# A nanobody against a thioredoxin-like fold protein

The target is a thioredoxin-like fold domain-containing protein from unclassified Gammaproteobacteria.

Target sequence: MHIRFVKKIKADGNPCRKCIEVEQRLKDAGLLSRIDQIVIADETDLQSEGMRLAREYKVETAPFFIVENDAGETMVYTIFLKFLKEVLQPELTQKHHVSS

Starting nanobody, numbered sequentially like the target: QVQLVESGGGSVQAGGSLRLSCAASGNTSSIKQMGWFRQGPGKEREGVASIGTSDGSTYYTDSVKGRFTISQDNAKNTIYLQMNSLKPEDTAMYFCAGALVKISTPIYPFDMDYWGRGTQVTVSS

Backbone model:
Amino acid sequence: MHIRFVKKIKADGNPCRKCIEVEQRLKDAGLLSRIDQIVIADETDLQSEGMRLAREYKVETAPFFIVENDAGETMVYTIFLKFLKEVLQPELTQKHHVSS
Amino acid sequence: QVQLVESGGGSVQAGGSLRLSCAASGNTSSIKQMGWFRQGPGKEREGVASIGTSDGSTYYTDSVKGRFTISQDNAKNTIYLQMNSLKPEDTAMYFCAGALVKISTPIYPFDMDYWGRGTQVTVSS
């Protein structure tokens, strides 16, 4: 399994706010090591690898994840909680009641 | 934990050369990307050069291409920055950094997990 985390860098040189949040949540959960590569989508460079991937997979939001399994099948996740539940923590897919 | 220690900084005249070293110790096998950042007076810390520890792939910011070379010695857990044709604009504190995840270019401070204390490079005209 190979996991790429695509982050958007805005024209002002800062990462998108959601990108910062998602990366911090991965770090806090000890899951950042499950990511094989961070890929940069630079809004000022349409030829940046992340911008090319966004066009290839028709993704309009950031961040997103590209997951390639051992059979070479590719899945794209634009929703962090779905990525977390289906890819990183599938054994914890049982429903949990979360008190707020 | 990983510790990073830079060396090789100093003062040179414009057109001169310096070679920076960064030795890593601790759990160094966890480091997937290493690189050099610099911070000049009144400026933000910026990526200069980086190297993927597994595949040796390199990146350089445009202002240093053709003048700076990053390299690694995996047996010594050390990366180097050979700086040639130095300009006064290269004057900065240079920091070694490492990341737990391989990073496509360019590198940003927010993607780094470990930092050295820095070594000063001063280029006089």

All structures and binding effects here are computed estimates, which only experiments could confirm.

## CDR3 along the target's strands

Under Tyr108Leu + Phe110Tyr, the predicted affinity of the binder barely moves. In the starting design, CDR3 residue Tyr108 rests against target Ile9 and Ile40, and Phe110 against Ile9 and Pro15. The smaller Leu108 keeps only Ile9. Tyr110 shifts to target Ile20 and Glu23, hydrogen bonding to Gln24 and, through its backbone, to Lys27, while binder Ser104 gains a hydrogen bond to target Glu49. Gains and losses appear to cancel, and the starting design remains the template, the best design so far.

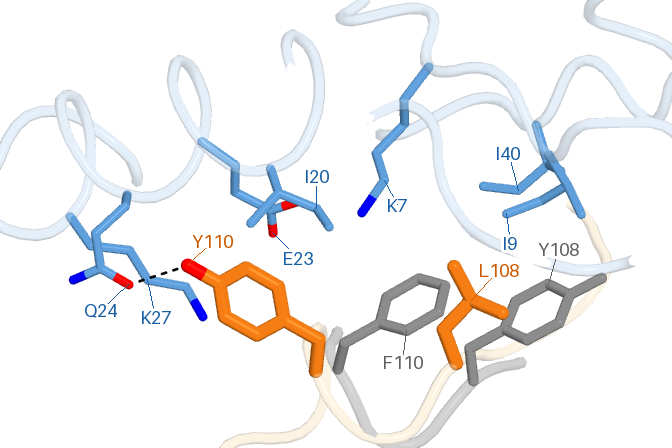
Tyr108Leu + Phe110Tyr near target Ile9, Ile20, Glu23 and Ile40, with old side chains gray, new ones orange and target residues blue. Only one of the repeated predictions is pictured each time, with dashes for its possible hydrogen bonds; a bond that most other predictions lack is treated as absent in the text.

When Ser104Trp is introduced into the template, predicted binding declines. Binder Ser104 forms a backbone-to-backbone hydrogen bond with Ile38, in a target strand, and also bonds to the backbone of Ile40. The variant cannot be placed reliably on the target, perhaps because an indole is too bulky where the two chains run so close.

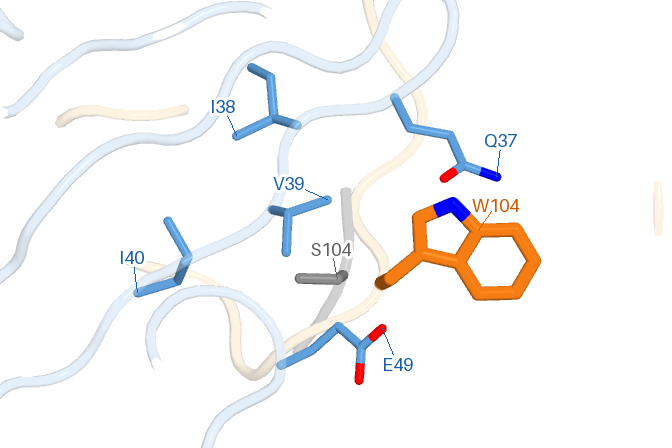
Ser104Trp beside target Gln37, Ile38, Val39 and Ile40.

Relative to the template, Ile103Val + Ser104Thr + Phe110Glu is predicted to bind worse. Binder Ile103 only grazes target Ile38, and Thr104 keeps a hydroxyl while adding a methyl group. The sharpest chemical change puts a carboxylate in place of the ring that meets target Ile9 and Pro15. No dependable complex emerges, and the three effects cannot be separated.

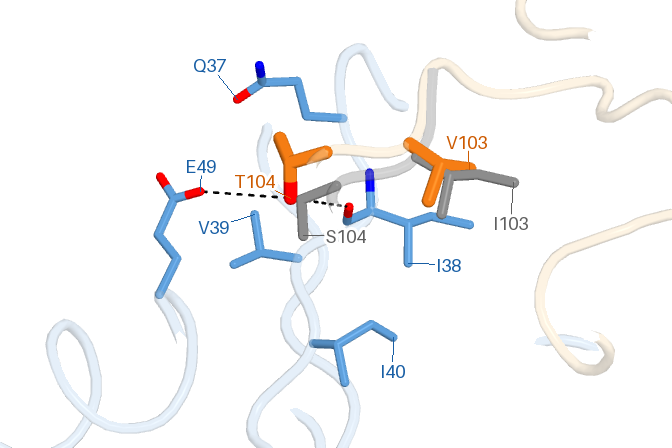
Ile103Val and Ser104Thr beside target Gln37 through Ile40.

Carrying Ser104Asp, the binder is predicted to bind the target less readily, and its position becomes uncertain. Aspartate is fairly small, so bulk is unlikely to be the only constraint here. A carboxylate cannot donate a hydrogen bond as serine's hydroxyl can, and it may be costly to shield from water against the target strand.

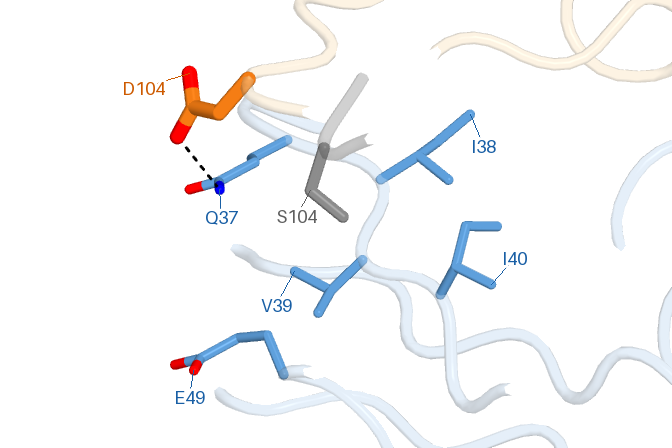
Ser104Asp with target Ile38, Ile40 and Glu49.

## CDR1 and the middle of CDR3

Under Thr28Ile + Thr105Tyr, predicted affinity moves upward. Binder position 28, in CDR1, makes no lasting target contact before or after. In CDR3, Thr105 just brushes target Ile40, and Tyr105 finds no stable partner. The contacts do not explain the gain, and neither mutation can be credited alone. Both are carried forward in the new template.

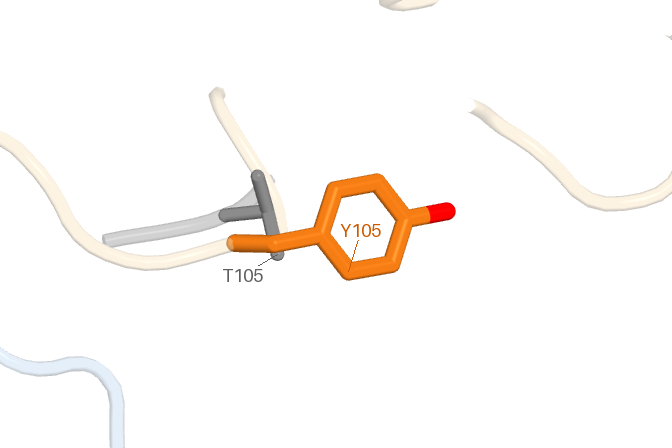
Thr105Tyr, with no target residue close enough to be drawn.

When Phe110Asp is introduced into the template, modelled binding declines sharply. This single mutation replaces the ring lying against target Ile9 and Pro15 with a short, charged side chain, and no convincing binding arrangement remains. That nonpolar patch probably needs a hydrophobic partner, since it offers little to repay a carboxylate for lost water.

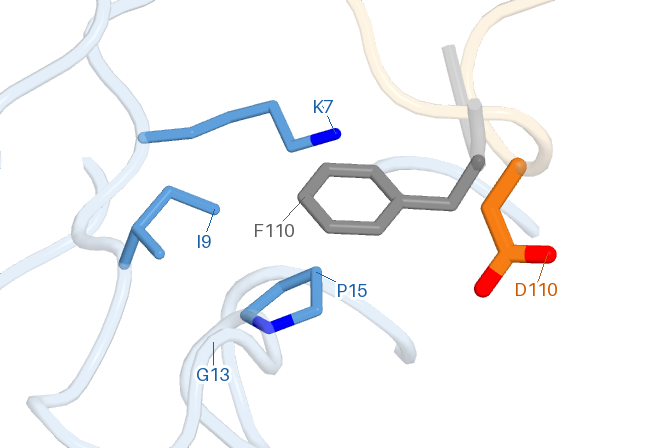
Phe110Asp near target Lys7, Ile9 and Pro15.

Relative to the template, Ser104Arg + Phe110Pro is expected to bind far worse. Arginine brings a long, charged side chain to the binder's backbone contact with target Ile38. Proline removes the aromatic surface facing target Ile9 and Pro15 and constrains the loop. Either could account for the lack of a well-defined complex.

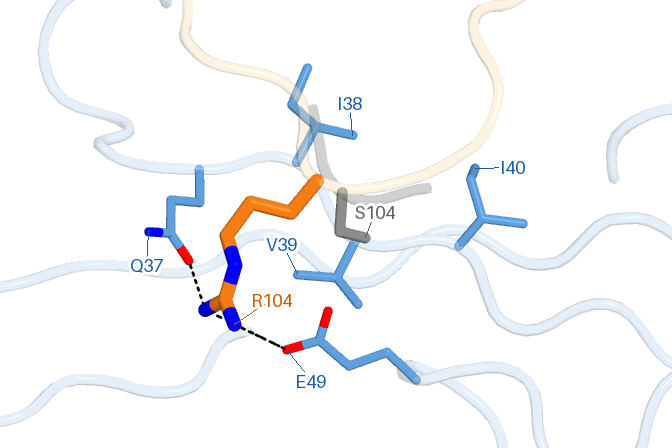
Ser104Arg beside target Gln37 through Ile40 and Glu49.

With Ile103Tyr + Ser104Asp + Phe110Glu, the binder is expected to bind much less readily, and it has no reliable placement. Aspartate at 104 has already been unfavorable alone, and Glu110 again presents an acid to the target's nonpolar patch. These liabilities obscure any effect of enlarging binder Ile103, which hardly reaches target Ile38.

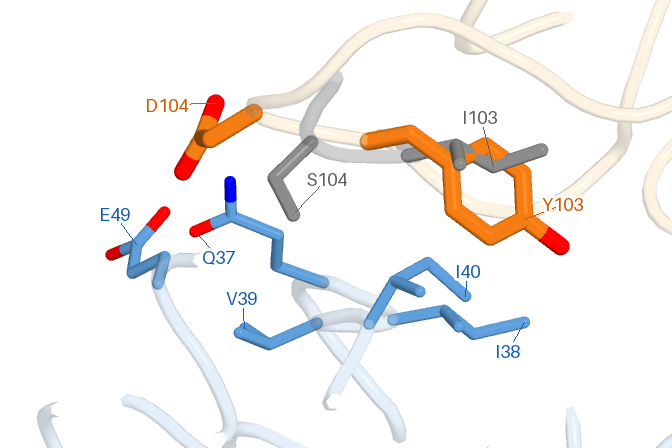
Ile103Tyr and Ser104Asp laid onto the earlier design's pose, beside target Gln37 through Ile40.

## Around target Asp36, Gln37 and Ile38

Under Lys102Pro, computed affinity moves steeply downward. In the template, binder Lys102 lies against target Gln37 and shares a backbone hydrogen bond with Ile38. Proline removes the long, positive side chain and restricts the backbone. In this sequence context the result is an unsettled complex, which leaves the cause unclear.

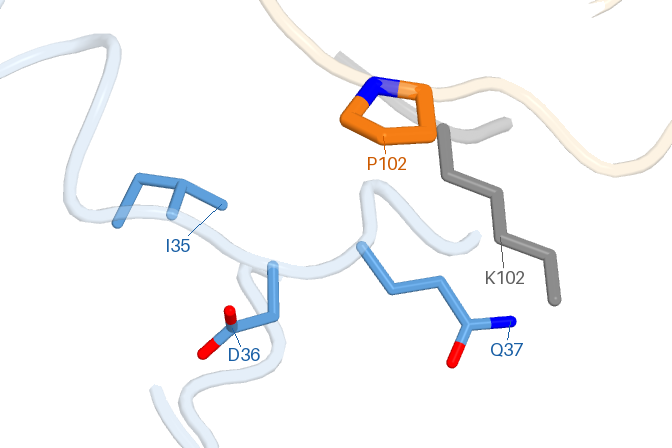
Lys102Pro next to target Ile35, Asp36 and Gln37.

When Lys102Asn + Ser104Gly is introduced into the template, predicted binding falls markedly. Both binder positions pair with the backbone of target Ile38, which the new residues could in principle still do. However, asparagine offers less surface to target Gln37, and glycine may loosen the loop. The variant finds no dependable fit.

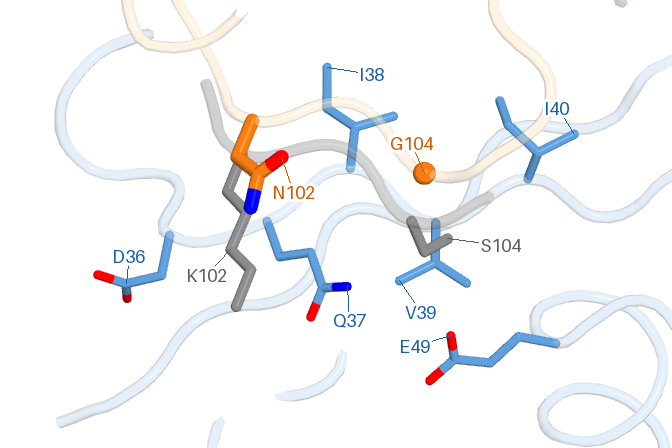
Lys102Asn + Ser104Gly along target Asp36 through Ile40.

Relative to the template, Lys102Arg + Ser104Phe is predicted to bind much worse. Arginine preserves the positive charge beside target Gln37, whereas phenylalanine puts a large ring at the backbone contact with Ile38. The binder's position is again unresolved. Crowding at 104 would agree with the tryptophan trial, although arginine may also contribute.

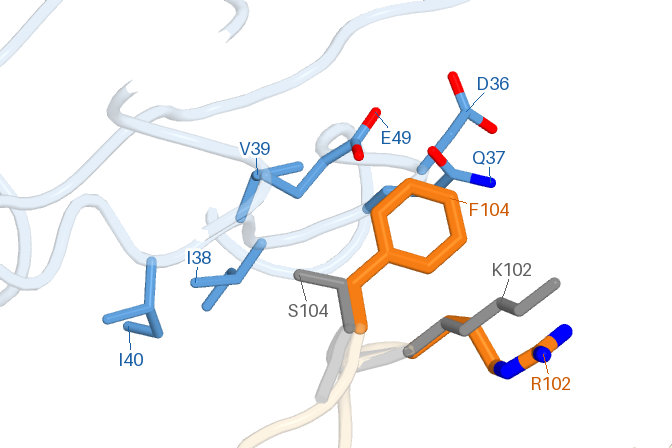
Lys102Arg + Ser104Phe along target Asp36 through Ile40.

Carrying Lys102Pro + Asp111Ser + Asp113Leu, the binder is now predicted to bind the target far more readily. Pro102 rests on target Asp36 instead of Gln37 and retains the backbone bond to Ile38; proline can still accept such a bond through its carbonyl. Binder Asp111 had a salt bridge with target Lys7 but also lay near the like charge of Glu23. Ser111 gives up both, lightly touching Lys7, Ile38 and Ile40. Leu113 grazes target Glu23 and Leu32, where Asp113 grazed Lys27.

Elsewhere, binder Ser104 gains contact with target Gln37 and a hydrogen bond to the Ile38 backbone, and Tyr108 reaches Asp42. Proline alone was strongly unfavorable, so its accompanying mutations matter, possibly by relieving repulsion and letting the loop settle. All three enter the template.

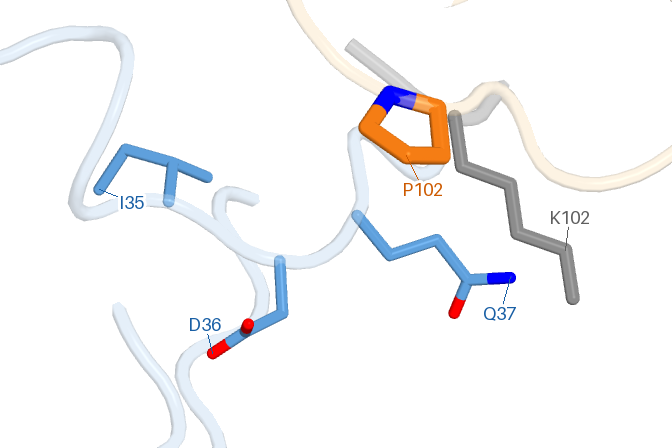
Lys102Pro with target Ile35, Asp36 and Gln37.

## The nonpolar contacts of CDR3

Under Tyr105Thr + Phe110His + Ser111Tyr, predicted affinity drops steeply. In this template, binder Phe110 nestles among target Lys7, Ile9, Pro15, Cys19 and Ile20, with its backbone hydrogen bonded to Lys7. Histidine is smaller and more polar, and Tyr111 may crowd the adjoining space. Tyr105 only skims target Glu49, so its replacement removes little direct contact. The variant has no trustworthy pose in which to distinguish these effects.

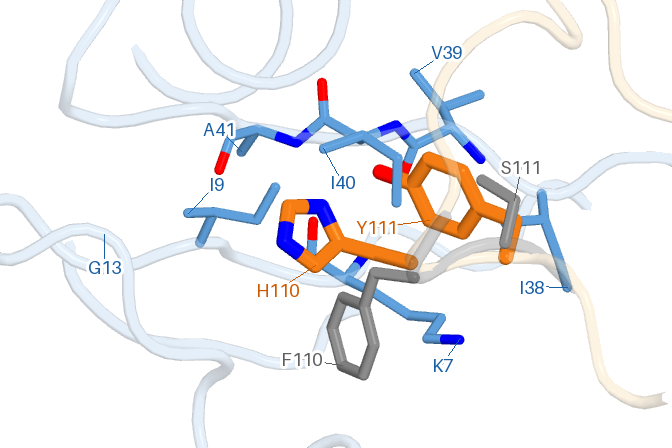
Phe110His and Ser111Tyr laid onto the earlier design's pose, near target Lys7, Ile9, Ile38 and Ile40.

When Pro102Leu + Phe110Leu + Leu113Lys is introduced into the template, modelled binding declines greatly. Leu102 gives up proline's rigidity beside target Asp36, Leu110 remains nonpolar but lacks the flat ring, and Lys113 brings a positive charge to the helix bearing target Glu23 and Lys27. No clear binding mode survives, and any of the three could be responsible.

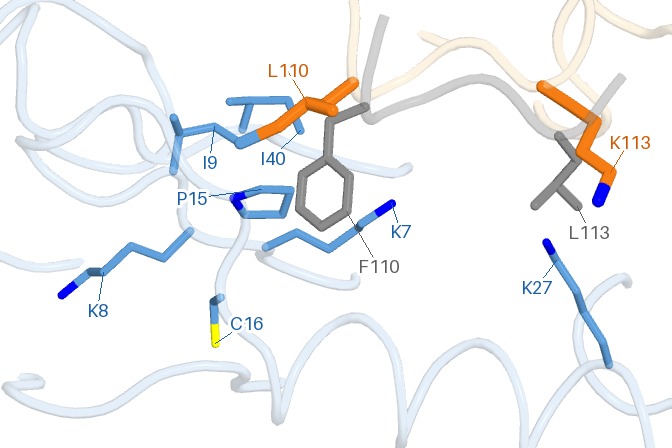
Phe110Leu and Leu113Lys with target Lys7, Ile9, Pro15 and Lys27.

Relative to the template, Val101Phe + Tyr105Asp + Tyr114Glu is expected to bind far worse. Binder Val101 fits among target Leu32, Ile35, Gln37 and Ile38, a site that phenylalanine may overfill. The other mutations put acids in place of tyrosines that just reach target Glu49 and Lys27, respectively. With the complex poorly defined, overfilling is only one possible cause.

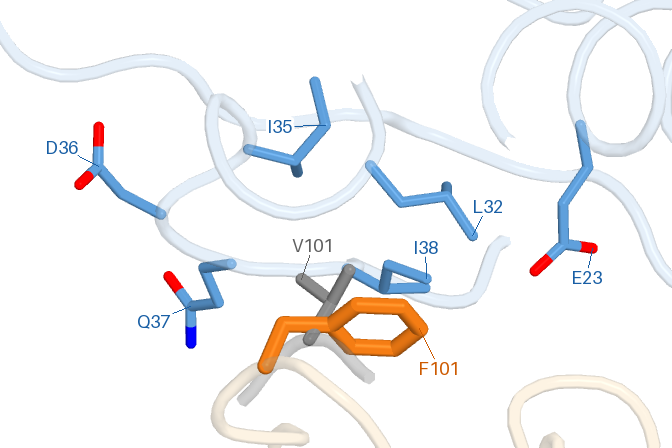
Val101Phe among target Leu32, Ile35, Gln37 and Ile38.

## The helical flank and the neighboring Lys7 site

With Leu113Asp, the binder is predicted to bind the target more readily. Leucine made only glancing contact with target Glu23 and Leu32. The restored aspartate forms a salt bridge with target Lys27, which apparently outweighs its proximity to the negative Glu23. This variant becomes the template.

Leu113 was therefore not needed for the earlier gain. The new template also differs from the unfavorable Lys102Pro variant only by Asp111Ser, so with proline at 102, serine at 111 is strongly favored over aspartate in the predictions.

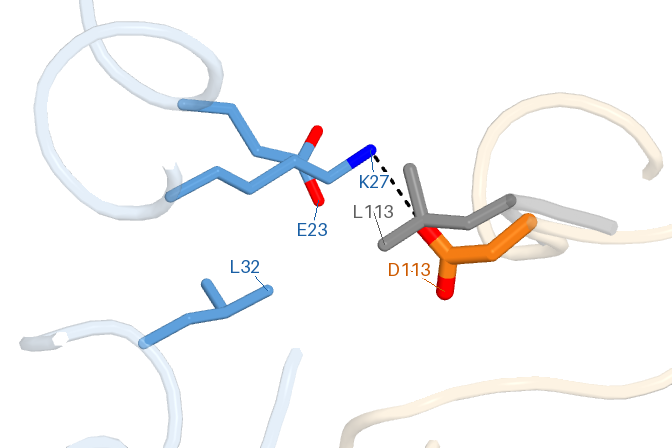
Leu113Asp near target Glu23, Lys27 and Leu32.

Under Leu100Phe, computed affinity moves sharply downward. Binder Leu100 sits against target Leu32, and phenylalanine keeps that contact while also reaching Lys27. The added contact does not itself explain the loss. The ring may fit less well than leucine, or disturb the lysine that partners binder Asp113.

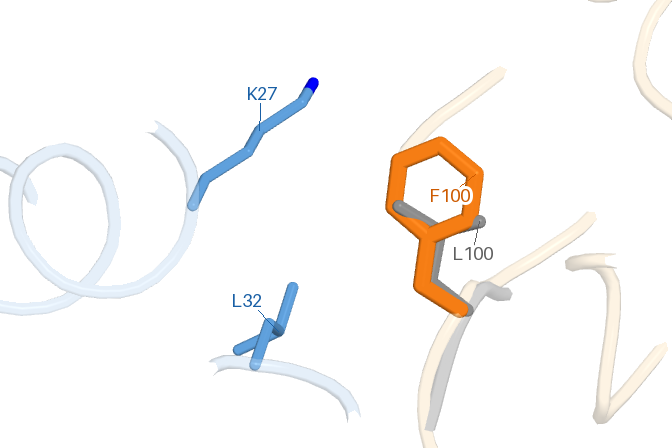
Leu100Phe beside target Lys27 and Leu32.

When Leu100Phe + Asp113Thr is introduced into the template, predicted binding again falls steeply. Phe100 here meets only target Leu32, so contact with Lys27 cannot be the whole reason the ring fares poorly. Neutral Thr113 escapes the repulsion from target Glu23 but loses the salt bridge, merely brushing Lys27. It does not rescue Phe100.

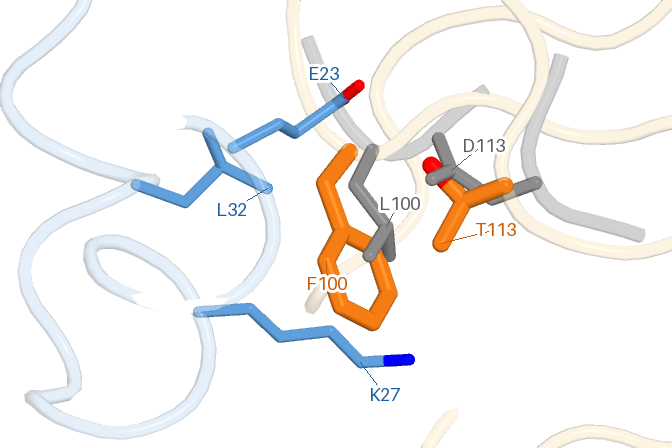
Leu100Phe + Asp113Thr near target Glu23, Lys27 and Leu32.

Relative to the template, Phe110His + Ser111Tyr is predicted to bind far worse. The pair again leaves the binder without a reliable placement, this time with Tyr105 retained and Asp113 restored. Poorer packing against target Ile9, Pro15, Cys19 and Ile20, or crowding near Lys7, Ile38 and Ile40, could explain the loss. The template is unchanged.

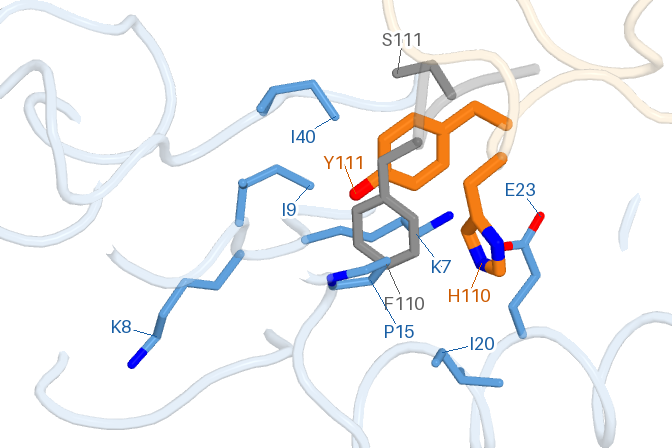
Phe110His + Ser111Tyr near target Lys7, Ile9, Pro15, Ile20 and Ile40.

## The assembled interface

The best design overall carries Thr28Ile + Lys102Pro + Thr105Tyr + Asp111Ser. It is predicted to bind far better than the starting nanobody, and its interface is modelled with confidence.

Final sequence: QVQLVESGGGSVQAGGSLRLSCAASGNISSIKQMGWFRQGPGKEREGVASIGTSDGSTYYTDSVKGRFTISQDNAKNTIYLQMNSLKPEDTAMYFCAGALVPISYPIYPFSMDYWGRGTQVTVSS

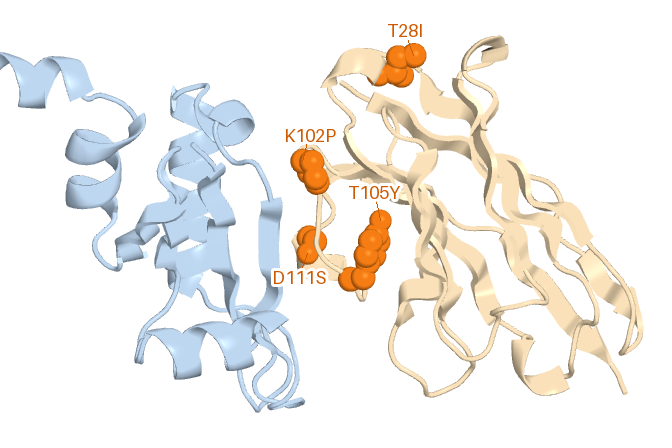
The whole final complex, with the target pale blue, the binder pale orange and side chains that differ from the start as orange spheres.

The predictions favor a binder whose CDR3 pairs with the backbone of target Ile38 through positions 102 and 104. Serine suits 104, where it also lies against target Gln37 and Val39. Proline suits 102, beside target Asp36, when position 111 is serine rather than aspartate.

Around this pairing, the favored side chains are largely nonpolar. Binder Leu100 meets target Leu32, and the compact Val101 fits among Leu32, Ile35, Gln37 and Ile38. Binder Tyr108 covers target Ile9 and Ile40 and hydrogen bonds to Asp42, while Phe110 occupies the patch formed by Lys7, Ile9, Pro15, Cys19 and Ile20. Tyrosine at 110 is tolerated in the one combination tested. An aspartate at 113 supplies a salt bridge to target Lys27, and binder Ile28 and Tyr105 help as a pair for reasons the contacts do not reveal.

The single mutations argue against a bulky or acidic residue at 104, an acid at 110 and phenylalanine at 100. Combined mutations suggest, less firmly, avoiding large rings at 101 and 111. Each charge is best judged with all its neighbors: aspartates at 111 and 113 can each pair with a target lysine near Glu23, yet the predictions favor keeping only the one at 113.